Researcher: The target is an allophanate hydrolase C-terminal domain-containing protein: MSHDTVLMFVNGQAMSGGPLNDALASARFVGPVRTAPGYRFFSFGDVFPGLAPVRDGGWSVPGEVYEVTYAELRDKLLPREPAELELSVIELEDGRGALSMVCRSYPGSGGQAREITAPGGWREHLGEPAGSR

The starting nanobody, numbered sequentially, is: QVQLVESGGGSAQPGGSLRLSCAVSGSKFIILWMGWFRQAPGKQRELVARISRSGSYINYADSVKGRFTISRDNGWNTVYLQSNSLKPEDSAVYYCNVFEFGATGYDLTDYWGQGTQVTVSS

Predicted complex (target, then binder):
């Protein structure tokens, strides 16, 4: 039987070409997209990033949207997510809502997280070419 | 298979300099962390320096701060350790260590070089 799907926004290691993209191998790629301009973006040890919703000083963080089943979310995506992040609902630039992993708490300036300011997001921050081939 | 090729070791006088290099090939995924450990006879292996992919995260052992500088070239998958103001206490085998994404989640797989000897005259 077919199952309901939801939009999942990914902007780190699960993006196309990334090392965790295999978790989305069965999911429909919807396309590249940006968040609404209400987010800041943080690196955790250069291992994974996280979005942080903000009232002011946010920007539109680039990523990708996939259409995932709840089973894919439960079994393939969420078990791999780090404790620093939690599943939440975000707004995309085009007005759609999507599920995404966000920072569980806003990162402090003296902590492990470092803000990502690169306009190309995670790929640019790690020094990878846009449109990894 | 992942291979690490270390170079730049050897002998130095106190106050001298050496530059260690470690080139990584055969990785399946990007190398997230690169660094150097060292081990002198009869002692535990200790971190010397490490650097993250973006360069935003750098750690040094207290004993080398201000004297050693770590850097990396992501285009060539190579990490460098510029080791200045060398002391006899710096004599050790220096090991390159790198971290790549593993097969599951955010587990990282590390790889070690064979080691290169640094000897500073007493």
């Amino acid at each position: 039987m077919s199952h309901d799907t939801v939009l999942m926004f990914v902007n780190g290691q699960a993006m196309s070409g990334g090392p965790l993209n295999d978790a989305l191998a069965s999911a429909r790629f919807v396309g590249p997209v940006r968040t609404a301009p209400g987010y800041r973006f943080f690196s955790f040890g250069d291992v994974f990033p996280g979005l942080a919703p903000v009232r002011d000083g946010g920007w539109s963080v680039p990523g990708e949207v996939y259409e995932v089943t709840y089973a894919e979310l439960r079994d393939k995506l969420l078990p791999r997510e780090p404790a620093e992040l939690e599943l939440s609902v975000i707004e995309l630039e085009d007005g759609r809502g999507a599920l995404s992993m966000v920072c569980r708490s806003y990162p402090g300036s003296g902590g492990q997280a470092r803000e990502i300011t690169a306009p190309g997001g995670w790929r640019e921050h790690l020094g990878e070419p846009a449109g990894s081939r | 298979q992942v291979q690490l090729v270390e170079s730049g070791g050897g002998s130095a006088q106190p106050g001298g300099s050496l530059r260690l290099s470690c080139a990584v090939s055969g990785s399946k995924f990007i190398i997230l962390w690169m660094g150097w450990f060292r081990q002198a006879p009869g002692k535990q292996r200790e971190l010397v320096a490490r650097i993250s992919r973006s360069g935003s995260y750098i750690n040094y052992a207290d004993s080398v701060k201000g004297r050693f500088t770590i850097s990396r070239d992501n285009g060539w998958n190579t990490v460098y350790l510029q080791s200045n103001s060398l002391k006899p206490e710096d004599s050790a085998v220096y090991y390159c260590n790198v971290f790549e994404f593993g097969a599951t989640g955010y587990d990282l797989t590390d790889y070690w070089g064979q080691g290169t000897q640094v000897t500073v005259s007493s």

All structures and binding effects here are computed, not measured.

What do S52E and Y57S do in the binder's CDR2?

Modeller: Predicted binding is much weaker, with no reliable pose. In the parent, S52 hydrogen-bonds to target D46, and Y57 to the target backbone at S43, G45, Q112 and R114. Glutamate probably repels D46, while serine is too short to replace tyrosine.

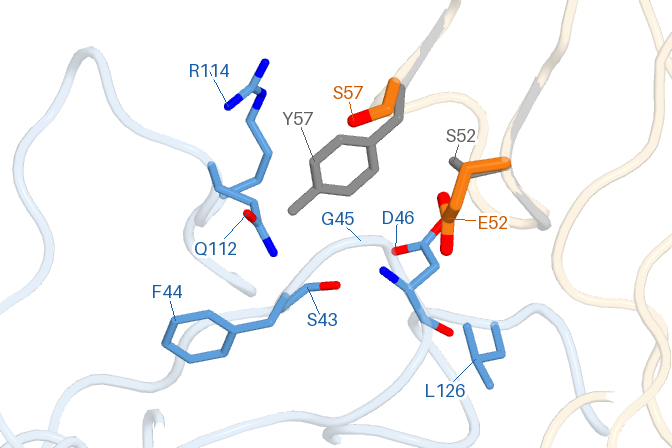
S52E and Y57S overlaid on the parent pose near target G45, D46 and R114, with old side chains gray, new ones orange and target residues blue. In every panel, a dashed line is a polar contact in that particular model; some don't hold up in repeat predictions, and the text doesn't count them.

Researcher: What about L32V in CDR1 with G105L in CDR3?

Modeller: Predicted affinity falls. Binder residue 32 shifts from target V47 to D46, and L105 packs against target Q13, L20, F48 and P82. Although binder I30 also gains contacts, binder Y106 loses target L20, V47 and R80, so the new leucine may displace its neighbour.

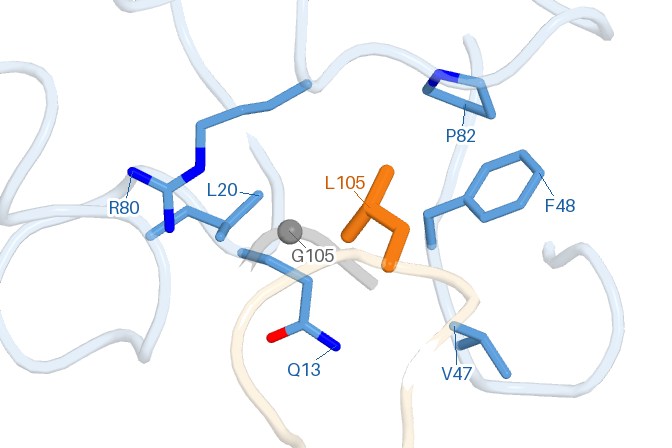
G105L near target Q13, L20, F48 and P82, with the parent overlaid on the new pose.

Researcher: And S54K with Y106Q?

Modeller: This mutant is expected to be a far weaker binder and cannot be placed confidently. The parent's S54 hydrogen-bonds to target D46, while its Y106 lies against target Q13, L20, V47, F48, R80 and P82. Lysine may be too long for the first site, and glutamine too polar for the largely hydrophobic second.

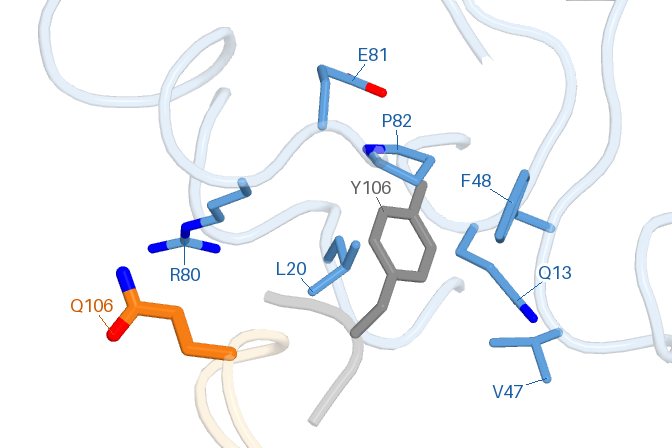
Y106Q overlaid on the parent pose near target L20, V47, F48 and P82.

Researcher: How do W33Y and Y106R fare?

Modeller: The pair is predicted to be strongly deleterious, leaving the pose uncertain. In CDR1, W33 rests on target G45 and hydrogen-bonds to its backbone, a geometry tyrosine may not reproduce. Arginine would bring charge to Y106's hydrophobic patch, near target R80.

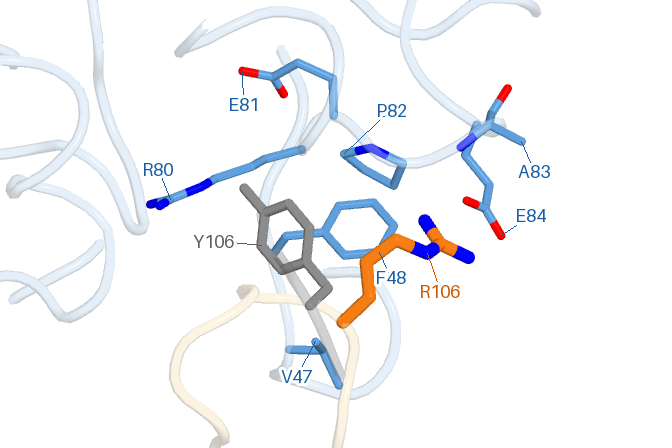
Y106R near target V47, F48, R80 and P82.

Researcher: What happens with S56D in CDR2 and F101L in CDR3?

Modeller: Predicted affinity rises sharply, and this becomes the parent. L101 keeps phenylalanine's contacts with target Q13, P19 and L20, while D56 only grazes target R114 and H125. Binder F29 gains target G18, and binder I30 gains target L126. The smaller leucine may let CDR1 settle closer, but the two mutations' contributions cannot be separated.

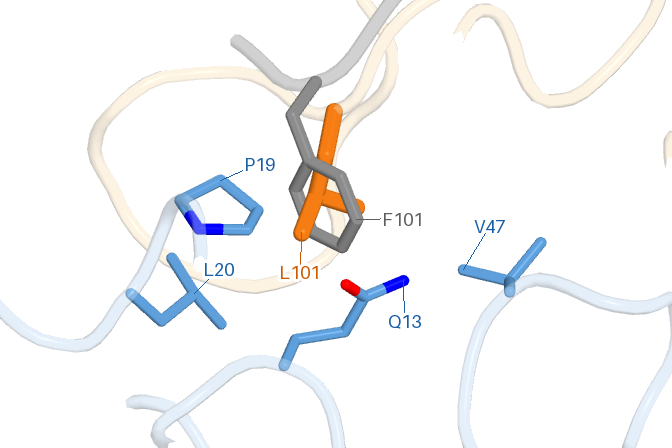
F101L near target Q13, P19, L20 and V47.

Researcher: What about K28T in CDR1 and F99A in CDR3?

Modeller: The modelled interaction gets much weaker, and no dependable pose emerges. Neither original residue touches the target steadily, so contacts don't explain this.

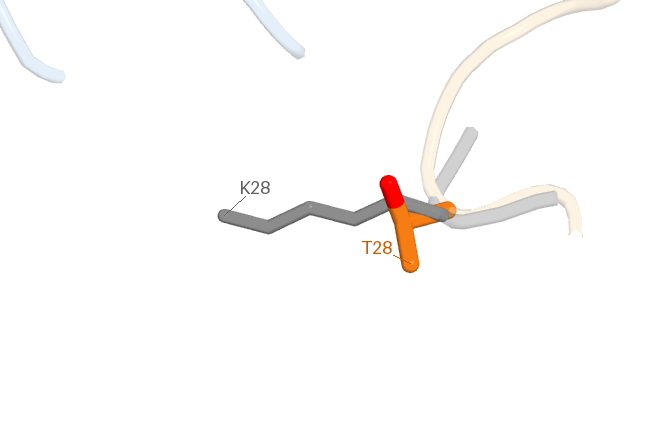
K28T overlaid on the parent pose, with no target residue close enough to draw.

Researcher: And K28T with A103G?

Modeller: Predicted binding is again far weaker, with an unresolved pose. The parent's A103 only brushes target R80. The shared K28T is a suspect, perhaps through CDR1's shape, but it is never assessed alone.

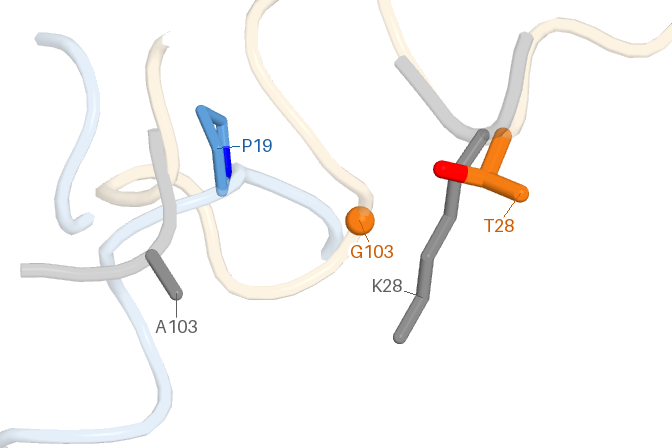
A103G and K28T overlaid on the parent pose, with target P19.

Researcher: What do D56Y and Y57H do?

Modeller: Predicted affinity drops steeply, and the binder has no settled position. Histidine is aromatic but shorter than tyrosine, so it probably misses Y57's hydrogen bonds to the target backbone. Tyrosine at 56 also removes a negative charge near target R114.

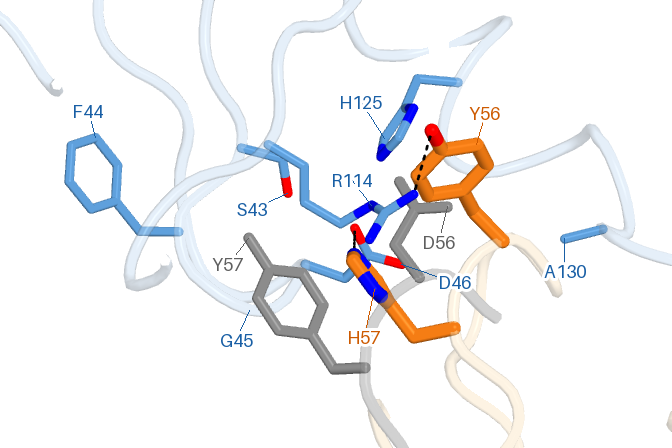
D56Y and Y57H near target S43, G45, D46, R114 and H125.

Researcher: How about F99A with T104G, both in CDR3?

Modeller: This mutant is expected to be a stronger binder and becomes the parent. Binder residue 99 still makes no steady contact. T104 had none either, but G104 forms a backbone hydrogen bond to target R80, perhaps because glycine lets the loop bend closer. F99A is evidently tolerable here, adding to the suspicion on K28T.

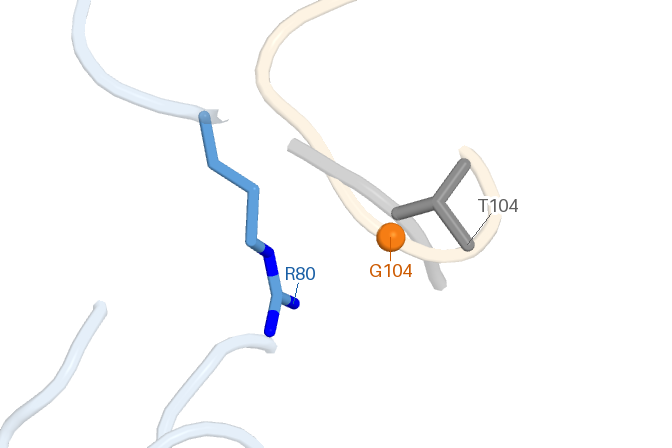
T104G near target R80.

Researcher: What about S54N and G105F?

Modeller: They are predicted to be highly deleterious, with no trustworthy pose. Binder S54 holds target D46 through both backbone and side chain, an arrangement asparagine may disturb. Phenylalanine at 105 could crowd binder Y106, as leucine seemed to.

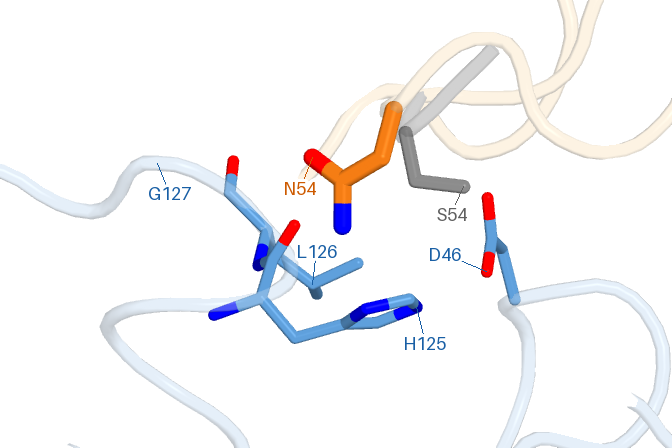
S54N overlaid on the parent pose near target D46, H125 and L126.

Researcher: And Y57E with Y106R?

Modeller: Predicted binding is far weaker, and the placement is unreliable. Both tyrosines lose their broad ring contacts. Glutamate also lands near target D46 and arginine near target R80, so like charges may compound the loss.

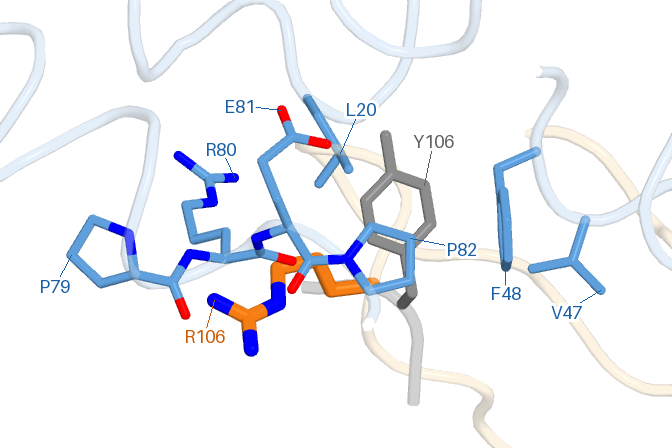
Y106R overlaid on the parent pose near target L20, V47, F48 and R80.

Researcher: What does F29N do alongside S54N?

Modeller: The modelled interaction gets much weaker, without a clear pose. In CDR1, F29 covers target G18 and P19, a nonpolar surface that asparagine probably suits poorly. S54N may again upset the hydrogen bonds to target D46.

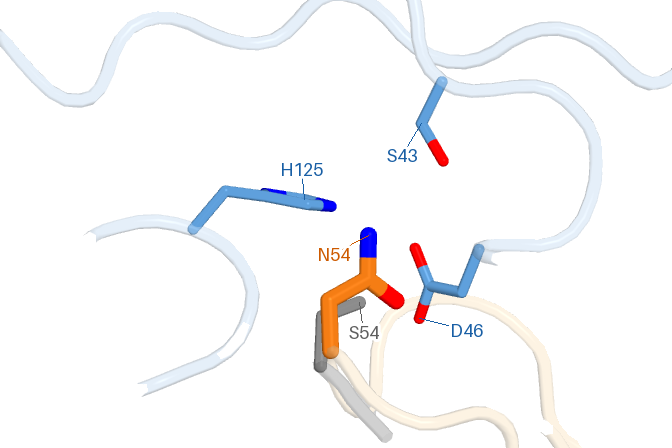
S54N overlaid on the parent pose near target S43, D46 and H125.

Researcher: How do F29L and L101W compare with the parent?

Modeller: Predicted affinity falls a long way. L29 loses steady contact with the target, while W101 keeps target Q13 and P19 but loses L20. Being hydrophobic seems insufficient: leucine may lack the reach at 29, and tryptophan may be too bulky at 101.

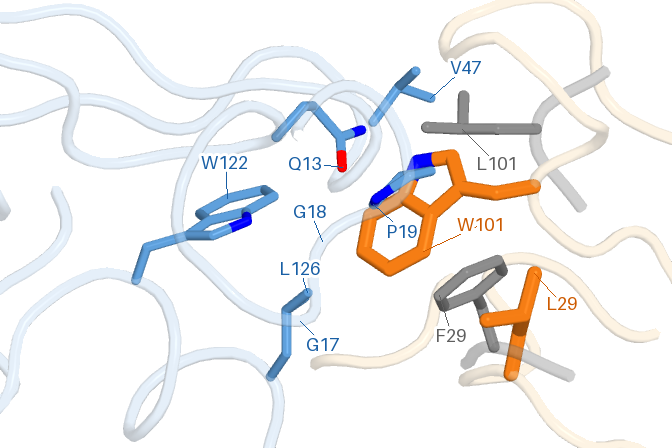
F29L and L101W near target Q13, G18, P19 and V47.

Researcher: What about L32Y with G105D?

Modeller: This is expected to be a much weaker binder, and its pose is uncertain. The parent's L32 lightly touches target Q13, D46, V47 and L126, and G105 skims target L20. Tyrosine may overfill the first space, while aspartate puts charge beside a hydrophobic residue.

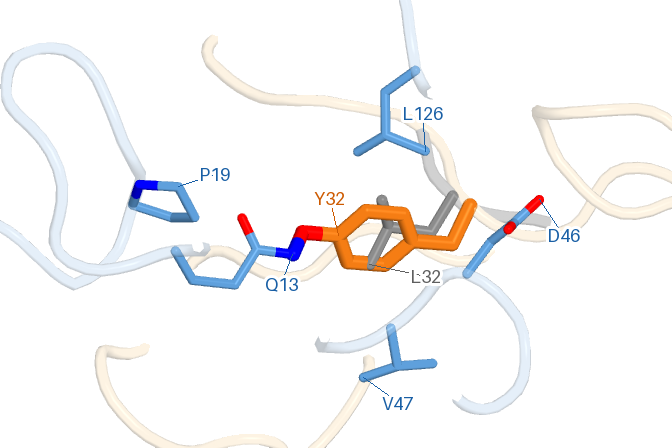
L32Y near target Q13, D46, V47 and L126.

Researcher: And S52R with Y57I?

Modeller: Predicted binding is far weaker, with no convincing pose. Arginine complements target D46 in charge but may not fit where serine does. Isoleucine lacks the hydroxyl that lets Y57 hydrogen-bond to the target backbone.

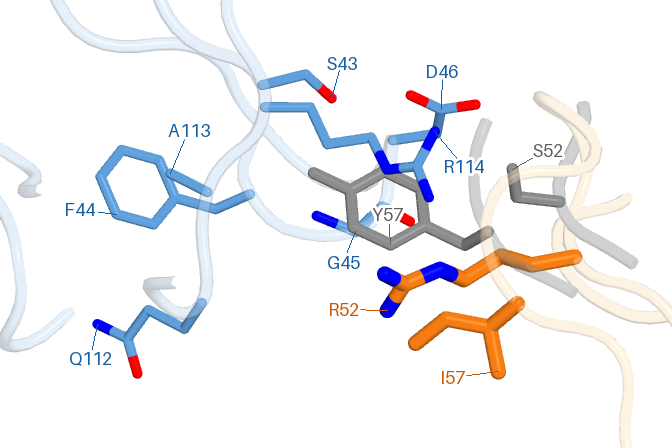
S52R and Y57I overlooking target G45, D46, Q112 and R114.

Researcher: What do L101P and G105E do?

Modeller: They are predicted to be deleterious. P101 keeps target P19 but loses Q13 and L20. E105 packs against target L20 and R80, yet sits near the like-charged target E81. Binder Y106 trades target V47 for E81, and binder R53 loses a hydrogen bond to the target's G127 backbone, suggesting the disturbance spreads.

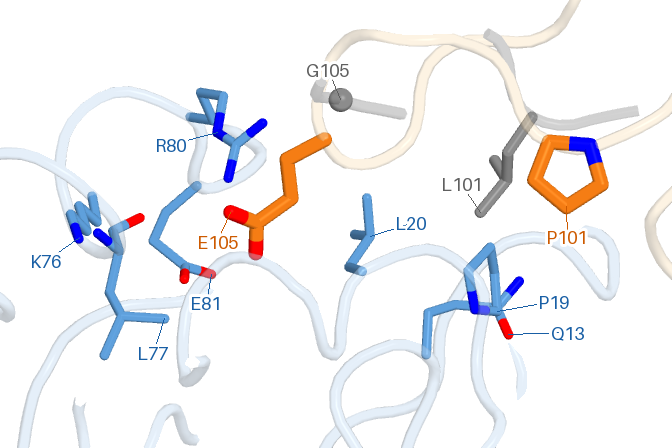
L101P and G105E near target P19, L20, R80 and E81.

Researcher: How about L101Y and G104E?

Modeller: The modelled interaction gets much weaker. Y101 keeps leucine's contacts and adds packing and a hydrogen bond to the backbone at target V47. However, binder Y106 loses target Q13 and V47, and E104 loses glycine's hydrogen bond to target R80. The two tyrosines may compete for space.

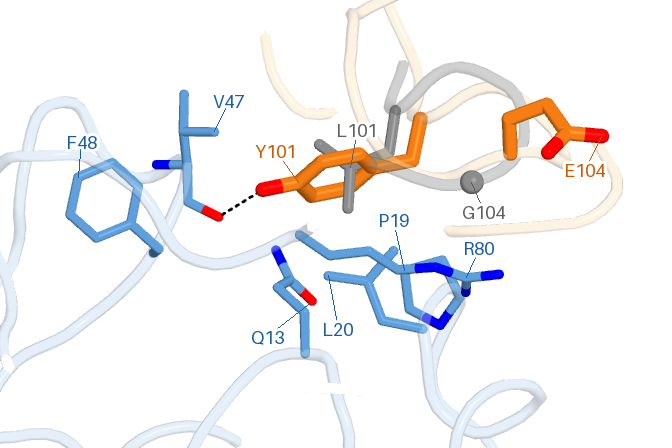
L101Y and G104E near target Q13, L20, V47 and R80.

Researcher: Which design is best overall?

Modeller: The one carrying S56D, F99A, F101L and T104G. It has a confidently modelled interface and is expected to be a much stronger binder than the start: QVQLVESGGGSAQPGGSLRLSCAVSGSKFIILWMGWFRQAPGKQRELVARISRSGDYINYADSVKGRFTISRDNGWNTVYLQSNSLKPEDSAVYYCNVAELGAGGYDLTDYWGQGTQVTVSS

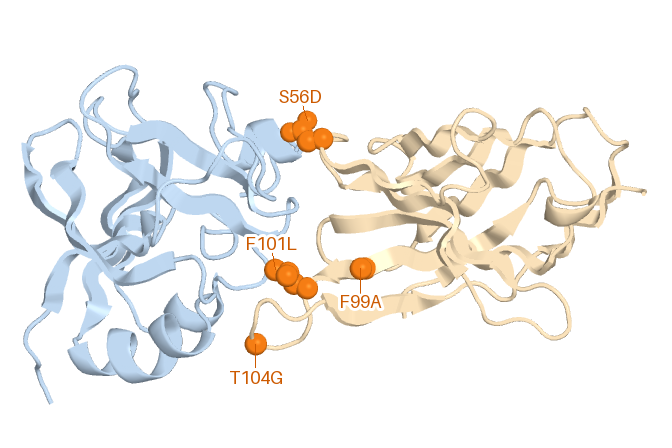
The final complex, with the target pale blue, the binder pale orange and side chains differing from the start as orange spheres.

Researcher: What does this target want from a binder?

Modeller: The predictions favor two anchoring regions, though paired mutations leave individual roles inferred. Around the target's G45–D46 loop, they favor small hydroxyl side chains at binder positions 52 and 54 to hydrogen-bond with D46, and W33 and Y57 to pack against the target backbone and bond to it. Binder I30 and R53 add contacts with target L126.

At the patch around target L20, V47, F48 and P82, they favor binder Y106, supported by a medium-sized hydrophobic residue, leucine, at 101. Binder L108 covers target V47, and F29 covers target G18 and P19. Glycines at binder positions 104 and 105 seem to let the backbone reach target R80 while leaving Y106 room.

They argue against replacing either anchoring tyrosine, enlarging the serines, or adding bulk or charge at 104 and 105. K28 is worth keeping despite its lack of steady contact. New contacts appear to offer little when they cost Y106 its own.